# Mutating a nanobody against a Campylobacter HAD-IB family hydrolase

Target, a Campylobacter HAD-IB family hydrolase (possibly one domain of it): MQSEIYAFFDFCETITNFQTLEAFLPIIKNCNPNYSEENNFKRRKEYSELDLQYPTYEVLIDCPIHKVKHKAKEFIYDRVLKNINNNILNKLFWHQDQGHIVAIVSGGLSIYIDEFANLYDIKHVVAVDLECQAGVFTGNIDGIHTMQERKLYKLSQIFDIRNIDLENSYAYSDCVSDIPLLSFVGNPYVVECGKDVRWAKLLNFNIIKGN

Starting nanobody and first template, numbered sequentially along the chain: EVQLQASGGGLVQAGGSLRLSCAASGRAIRLILMAWFRQAPGKEREFVTAIGISESDTSYTDSVKGRFTISRDNAKNTVYLEMNSLKPEDTAVYYCATSPNLNEDTIYRPEGYNYWGQGTQVTVSS

This is the structural model for those sequences.
């Protein structure tokens, strides 16, 4: 049985120096031809009255898939590539050069993270997938939200954990909510991005500067 | 890992033209930003021009604007520098470099580039 060394990377404020989802959603609001504040108000009231689960991403409701894909590519080229934590990207390349299996594990949307991954030949993206129907997005998540311990659960559905050399594997993140992912591996790294990292030092995680 | 091979330098009279080439081999998918720097004797390496993924995403140092044109051929993983109206002060070793990102605060500085070619000599006689 062959176990392999993995390197798991968070995306926002780990590979990038900013919160990518917060920057992406306004772009979708501006390009969604079916976006309507009036319809959103009516829908919120209807869902509340019927005790229904409201869609996670309101700006995506009824947005054509092709428009979002186009904006995702533009977002990567115009914004993400200009805001890279260079030390972290270099660590990612080092892992590729060592033959380690590199995966991005993020609460961001797979639709734009996949574009980033394609540029750097990153084979694995574990991120938030969007539900679609009849050529548009519904605003709902398709499957499991990729956050906290749910990152580990989603990883276990994609990878055979028995094939992971945990003691020699790596994880890179910037935030306390990723403690489950960071504790999963023998080589955890916390990116110092101007936030308080005392929690990481307390847990004896390695500290790395983004740039 | 990426290897960069610069070529096309030589001796030319003032007012002349040269075309430099920089061919990349190895892991070419890391060639997001490609740039030319130059270093004259006794001086520090200075930025000349850069090109991003889009062929229209270019920047030039002021002293070469209108005279130099950068372009790239992504199919060949090659960047070109067309140098026209050459002046004696353009004399330098020209180095190509690449960065895996487009971070604006490092585009103009050598520290922003992680792979470098060996350089090619350009000499402009008066």

Nothing here was tested at the bench: all structures and binding effects are a model's predictions.

## Asn103→Gly

Q: What happens when the nanobody's CDR3 loses a side chain through Asn103→Gly?

A: Binding is predicted to weaken sharply. Asn103 hydrogen-bonds to the backbone of target loop residues Asn83 and Ile84 and rests against Ile84. With glycine, no reliable complex emerges, suggesting that the small amide helps anchor CDR3. The template stays.

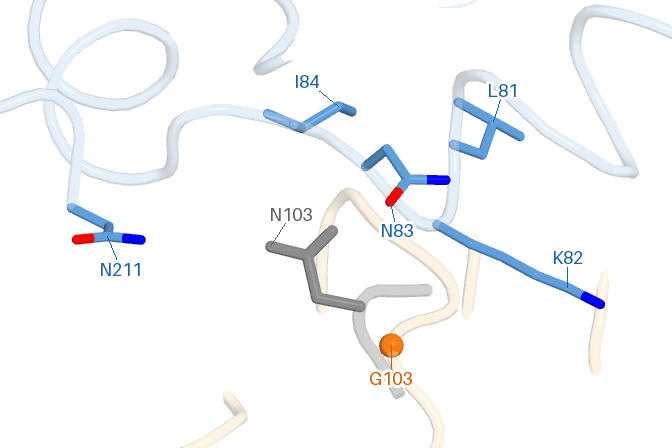
Asn103→Gly near target Lys82, Asn83 and Ile84, with the old side chain gray, the new one orange and target residues blue. Throughout, dashed lines are the polar contacts of just the one model drawn; some don't hold up in repeat predictions, and the text doesn't count them.

## Arg30→Leu + Asn103→Trp

Q: How does Arg30→Leu + Asn103→Trp, spanning CDR1 and CDR3, fare?

A: It ranks far worse. Arg30 lies against target Phe93, hydrogen-bonds to its backbone and to Gln96, and forms a salt bridge with Asp97. Leucine cannot supply those polar contacts, and tryptophan is much bulkier than Asn103. The pose becomes uncertain, and either mutation could be responsible.

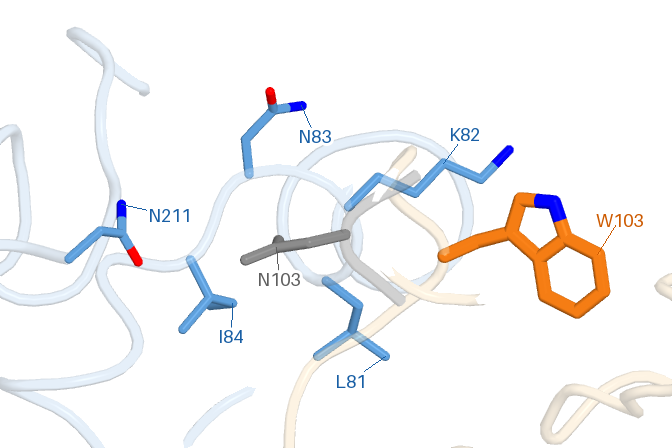
Asn103→Trp laid onto the earlier pose, near target Lys82, Asn83 and Ile84.

## Ile29→Ala

Q: What does trimming CDR1 with Ile29→Ala do?

A: It is predicted to improve binding. Ile29 touches target Tyr120 and Asp121; alanine keeps only the tyrosine contact, while the nanobody's Arg27 gains packing against target Gln96. A smaller side chain may let the loop settle more comfortably. This design becomes the template.

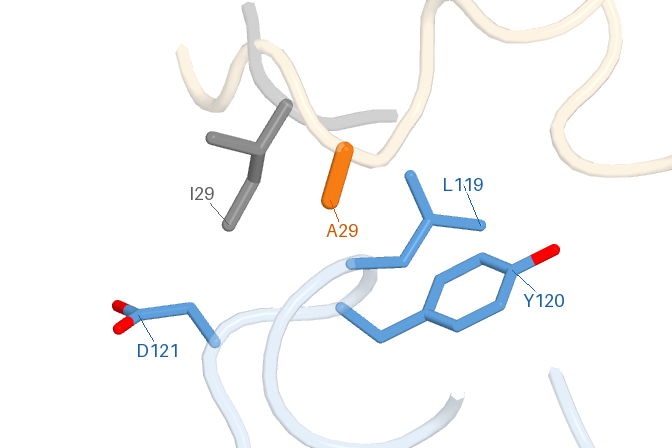
Ile29→Ala beside target Leu119, Tyr120 and Asp121.

## Glu104→Trp

Q: How does the calculation judge Glu104→Trp in CDR3?

A: The mutation is strongly disfavored. Glu104, salt-bridged to target Lys82 in the starting design, only grazes it in this template. Tryptophan packs against the lysine but removes a complementary charge, which may matter even at a distance. Glu104 is kept.

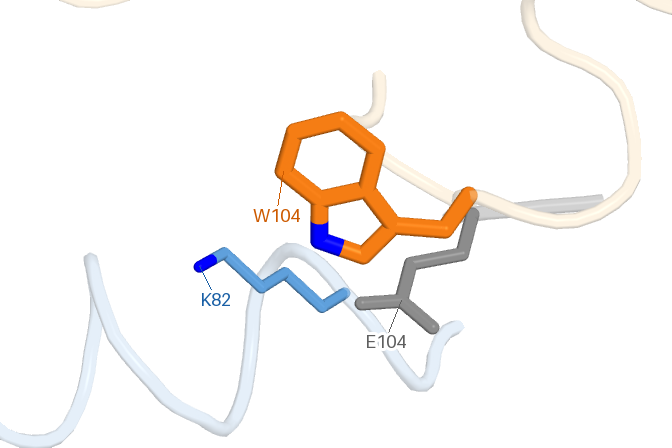
Glu104→Trp beside target Lys82.

## Arg30→Phe + Ile53→Phe + Pro100→Leu + Asn103→Asp

Q: What comes of Arg30→Phe + Ile53→Phe + Pro100→Leu + Asn103→Asp, touching every CDR?

A: The set is predicted to be very damaging. In the template, Ile53 packs against target Tyr77 and bonds to it through its backbone, while Pro100 sits on target Leu89 and Phe93. Both grow larger here, and the side chains at 30 and 103 lose their hydrogen-bond donors. With no dependable pose, the blame cannot be divided.

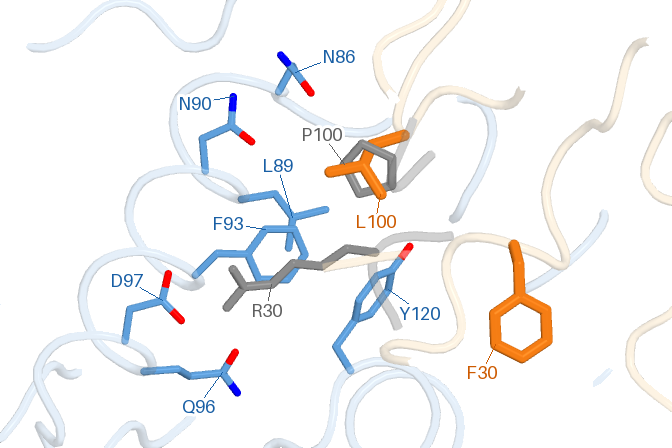
Pro100→Leu and Arg30→Phe with target Leu89, Phe93, Gln96 and Asp97.

## Ile32→Asn

Q: What is the effect of a polar swap in CDR1, Ile32→Asn?

A: It is predicted to impair binding severely. Ile32 nestles against target Leu119 and Tyr120, and with asparagine the model cannot place the nanobody reliably. An amide is costly to strip of water, so this patch probably needs a hydrophobic partner. Ile32 remains.

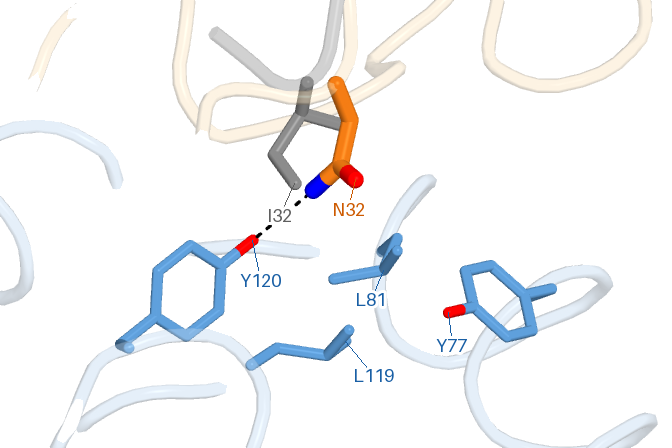
Ile32→Asn among target Tyr77, Leu81, Leu119 and Tyr120.

## Pro100→Tyr

Q: How does Pro100→Tyr, which puts an aromatic ring in CDR3, compare with the template?

A: It ranks much worse. Tyrosine retains proline's packing on target Leu89 and Phe93 and its backbone hydrogen bond to target Tyr120. It also touches and bonds to target Asn90, which loses its bond to the nanobody's Asn114. Those contacts hardly explain so large a drop; proline's compact, rigid ring may shape the loop.

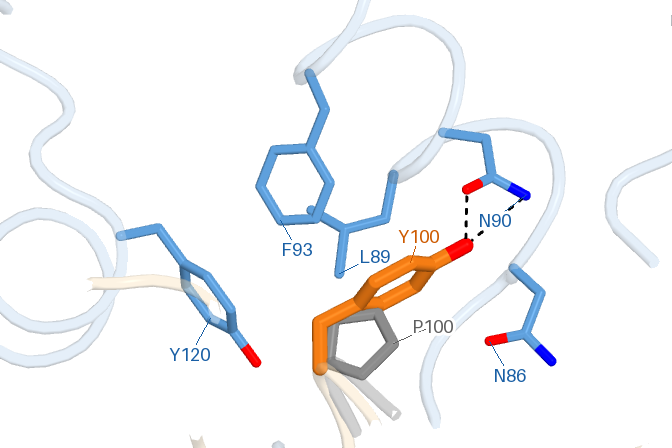
Pro100→Tyr near target Leu89, Asn90, Phe93 and Tyr120.

## Arg30→Lys

Q: What follows from Arg30→Lys, which preserves the charge in CDR1?

A: Binding is predicted to weaken. Lysine abandons arginine's contacts with target Phe93, Gln96 and Asp97 and pairs with target Asp121. The nanobody's Arg27 and Leu31 now touch Phe93, Arg27 bonds to Gln96, and Ala29 leaves target Tyr120. Positive charge alone apparently cannot hold the loop's arrangement, and the template is unchanged.

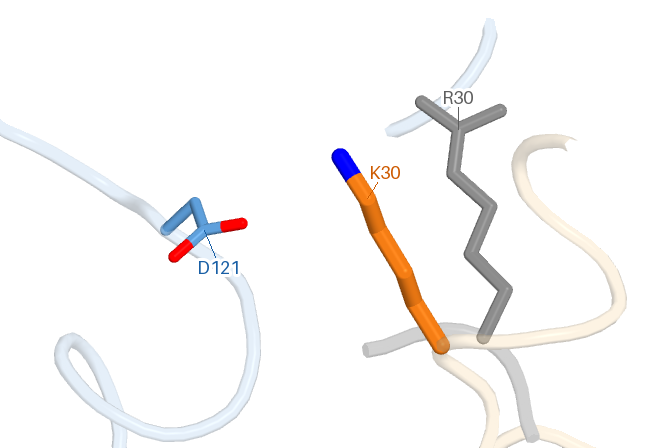
Arg30→Lys near target Asp121, with the old nanobody laid onto the new pose.

## Ala29→Pro + Ser54→Leu

Q: Where does Ala29→Pro + Ser54→Leu, in CDR1 and CDR2, land?

A: The calculation disfavors the pair. Proline touches target Tyr120 as alanine does, but leucine only brushes target Tyr77, against which Ser54 packs. Either that looser contact or proline's constraint on the backbone could be the cost. Neither mutation is kept.

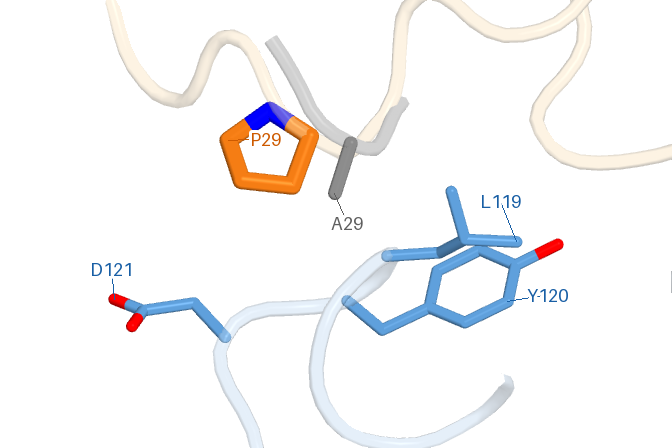
Ala29→Pro beside target Leu119, Tyr120 and Asp121.

## Ala29→Phe + Arg30→Asp + Ile53→Ser + Leu102→Lys

Q: What does the model make of Ala29→Phe + Arg30→Asp + Ile53→Ser + Leu102→Lys?

A: It predicts much weaker binding. Phe29 adds target Phe93 and Asp121 to its contacts, but Asp30 loses all of arginine's, perhaps repelled by target Asp97. Ser53 still touches target Tyr77, without the backbone bond. Lys102 bonds to that tyrosine's backbone and keeps leucine's hold on target Leu81, yet leaves target Lys82. No single cause is isolated.

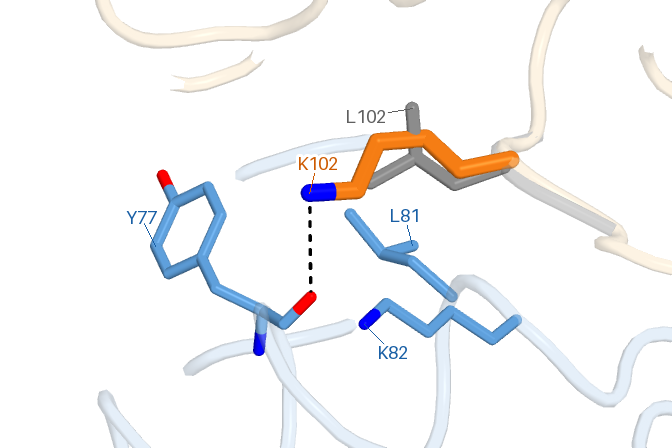
Leu102→Lys with target Tyr77, Leu81 and Lys82.

## Ala28→Thr + Ser54→Asp

Q: What about Ala28→Thr + Ser54→Asp, in CDR1 and CDR2?

A: The pair is predicted to be advantageous. Position 28 has no lasting target contact before or after, and Asp54 packs against target Tyr77 as serine does. The contacts do not explain the gain or assign it to either mutation. Both enter the template.

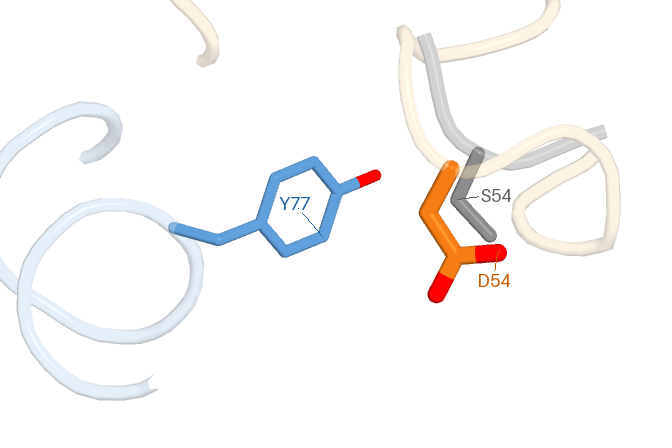
Ser54→Asp beside target Tyr77.

## Arg30→Tyr + Leu31→Met + Ile107→Arg + Asn114→Gly

Q: How does Arg30→Tyr + Leu31→Met + Ile107→Arg + Asn114→Gly, across CDR1 and CDR3, turn out?

A: It ranks better. Tyr30 keeps the packing on target Phe93 but gives up arginine's polar contacts, and Gly114 drops the bond to target Asn90. Positions 31 and 107 make no persistent target contact either way. The nanobody's Arg27 trades its salt bridge from target Asp97 to Asp121, bonding also to Gln96 and the Tyr120 backbone. This rearrangement may offset the losses, though no mutation earns individual credit. The whole set joins the template.

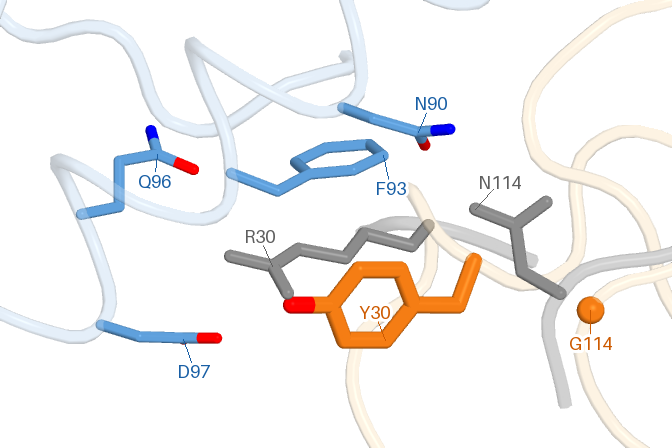
Arg30→Tyr and Asn114→Gly with target Asn90, Phe93, Gln96 and Asp97.

## Ala29→Ser + Tyr30→Arg + Glu55→Gly + Asn103→Tyr

Q: What results from Ala29→Ser + Tyr30→Arg + Glu55→Gly + Asn103→Tyr?

A: Predicted binding is greatly impaired. Arg30 regains target Gln96 and Asp97, but Arg27 leaves target Asp121, and Ser29 lacks the contact Ala29 now has with target Phe93. Position 55 stays off the target. Tyr103 spreads over target Lys82, Ile84 and Asn86 and bonds to the Ile84 backbone, but not that of Asn83. That loss may contribute, though the mutations cannot be separated.

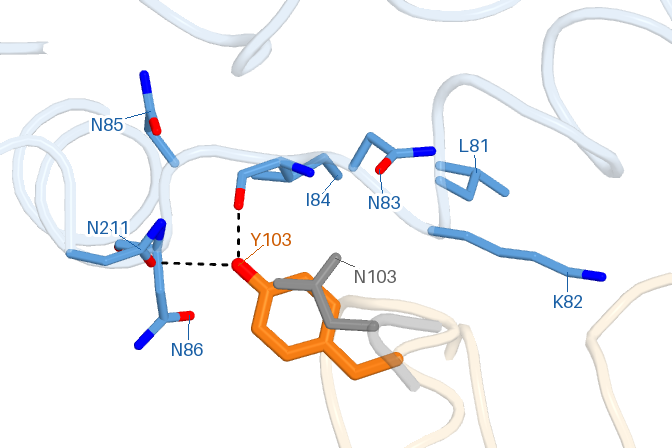
Asn103→Tyr among target Lys82, Asn83, Ile84 and Asn86.

## Pro100→Arg

Q: How is a long, charged side chain received in CDR3, with Pro100→Arg?

A: It is heavily disfavored by the calculation. Arginine keeps target Phe93 and the backbone bond to target Tyr120 and reaches target Asn90, but loses Leu89. In CDR1, Ala29 slips off Phe93 and Arg27 switches from target Asp121 to Asp97. As with tyrosine, a new bond to Asn90 seems a poor exchange for proline's shape. Pro100 stays.

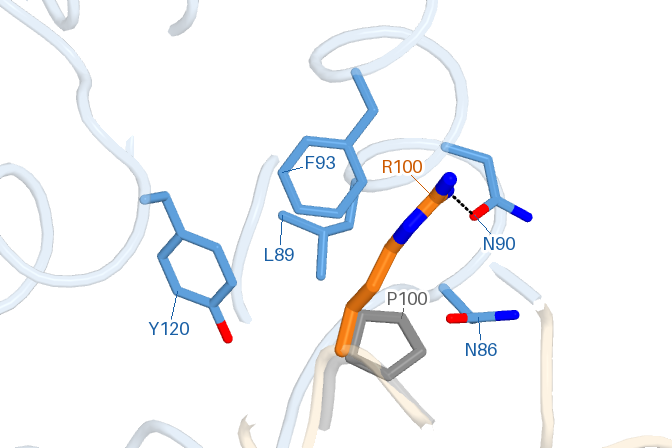
Pro100→Arg near target Leu89, Asn90, Phe93 and Tyr120.

## Ile53→Phe + Asn101→Asp

Q: What does Ile53→Phe + Asn101→Asp, in CDR2 and CDR3, bring?

A: This design ranks far below the template. Phe53 extends from target Tyr77 to Leu81 and Leu119, and the nanobody's Asp54 and Asp57 gain bonds to Tyr77. Asp101, like asparagine, touches target Ile84 and bonds to target Asn86. The contacts leave the drop unexplained; crowding by the ring or partial burial of the new charge are possibilities.

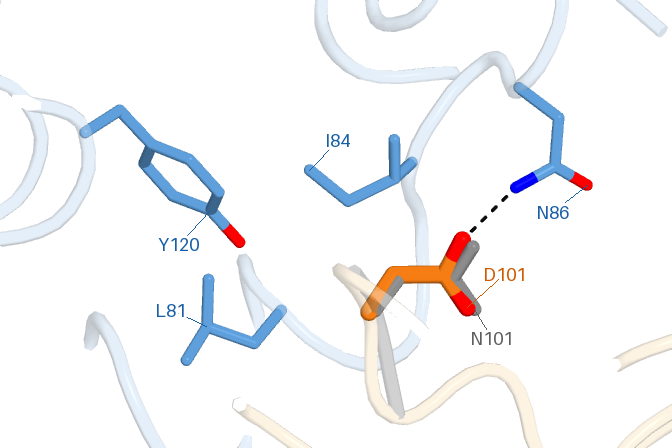
Asn101→Asp with target Leu81, Ile84, Asn86 and Tyr120.

## Ala29→Trp + Tyr30→Trp + Asp54→Asn + Leu102→Arg

Q: How do the loops respond to Ala29→Trp + Tyr30→Trp + Asp54→Asn + Leu102→Arg?

A: Binding is predicted to weaken greatly. Trp29 leaves target Phe93 for Asp121 and the Tyr120 backbone, while Arg27 loses both those partners. Trp30 stays on Phe93 and bonds to target Gln96. Asn54 removes a negative charge near target Asp78, but Arg102, though gaining target Tyr77, places a positive one beside target Lys82. Repulsion there or crowding in CDR1 may outweigh the gains.

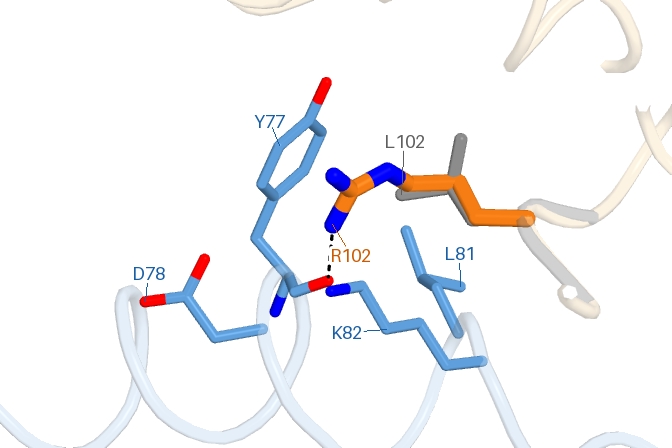
Leu102→Arg near target Tyr77, Asp78, Leu81 and Lys82.

## Tyr30→Ile + Ile32→Trp + Asp54→Glu + Asn103→Ser

Q: What is the verdict on Tyr30→Ile + Ile32→Trp + Asp54→Glu + Asn103→Ser?

A: The combination is predicted to be highly damaging. It removes the ring resting on target Phe93, enlarges the side chain against target Tyr120, lengthens the acid near target Asp78 and shortens the partner of the target's Asn83–Ile84 backbone. No trustworthy pose results. Positions 32 and 103 are suspects, since each is sensitive when mutated alone.

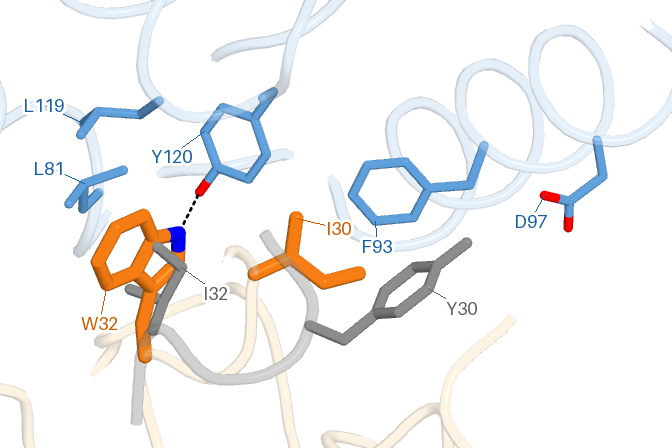
Ile32→Trp and Tyr30→Ile with target Leu81, Phe93, Leu119 and Tyr120.

## Asp54→Leu + Leu102→Trp

Q: How does Asp54→Leu + Leu102→Trp, in CDR2 and CDR3, compare?

A: It ranks far worse. Leu54 still touches target Tyr77 and removes the charge near target Asp78. Trp102 keeps the backbone bond to target Leu81 and contact with target Lys82, but no longer packs on Leu81. The large ring may fit poorly, although leucine at 54 also appears in an earlier disfavored pair. The template stands.

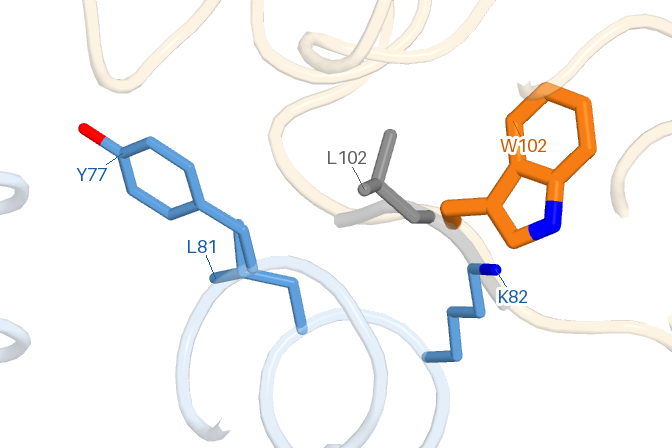
Leu102→Trp with target Tyr77, Leu81 and Lys82.

## What this target wants from a binder

The best design carries Ala28→Thr + Ile29→Ala + Arg30→Tyr + Leu31→Met + Ser54→Asp + Ile107→Arg + Asn114→Gly. It ranks far better than the start, with a confidently predicted interface.

Its sequence is: EVQLQASGGGLVQAGGSLRLSCAASGRTAYMILMAWFRQAPGKEREFVTAIGIDESDTSYTDSVKGRFTISRDNAKNTVYLEMNSLKPEDTAVYYCATSPNLNEDTRYRPEGYGYWGQGTQVTVSS

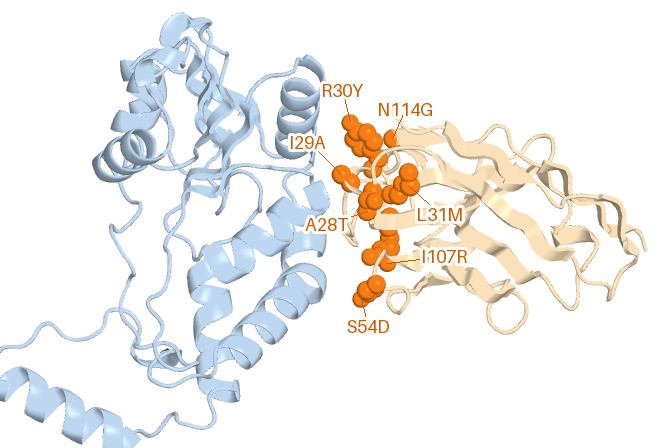
The final complex, with the target pale blue, the nanobody pale orange and side chains that differ from the start as orange spheres.

In CDR3, the predictions favor leaving positions 100 to 104 as they are. Compact Pro100 covers target Leu89 and Phe93, neutral Asn101 bonds to target Asn86, and aliphatic Leu102 lies along target Leu81 and Lys82. Asn103 offers a small amide to the target's Asn83–Ile84 backbone, and acidic Glu104 is preferred to tryptophan near Lys82. Evidence is firmest at 100, 103 and 104, each mutated alone.

In CDR1, they favor small Ala29 and hydrophobic Ile32 against target Tyr120, with Arg27 reaching target Gln96 and Asp121. Position 30 packs on target Phe93 in every favored design, as arginine or tyrosine. In CDR2, Ile53 and a short polar residue at 54 meet target Tyr77, though these preferences rest on combined mutations.

The calculations argue against replacing Pro100 or Asn103, an amide at 32 and lysine at 30, and less certainly against bulky residues at 29 or bulky or positive ones at 102. Extra contacts alone are a poor guide: several designs gain them and still rank far worse.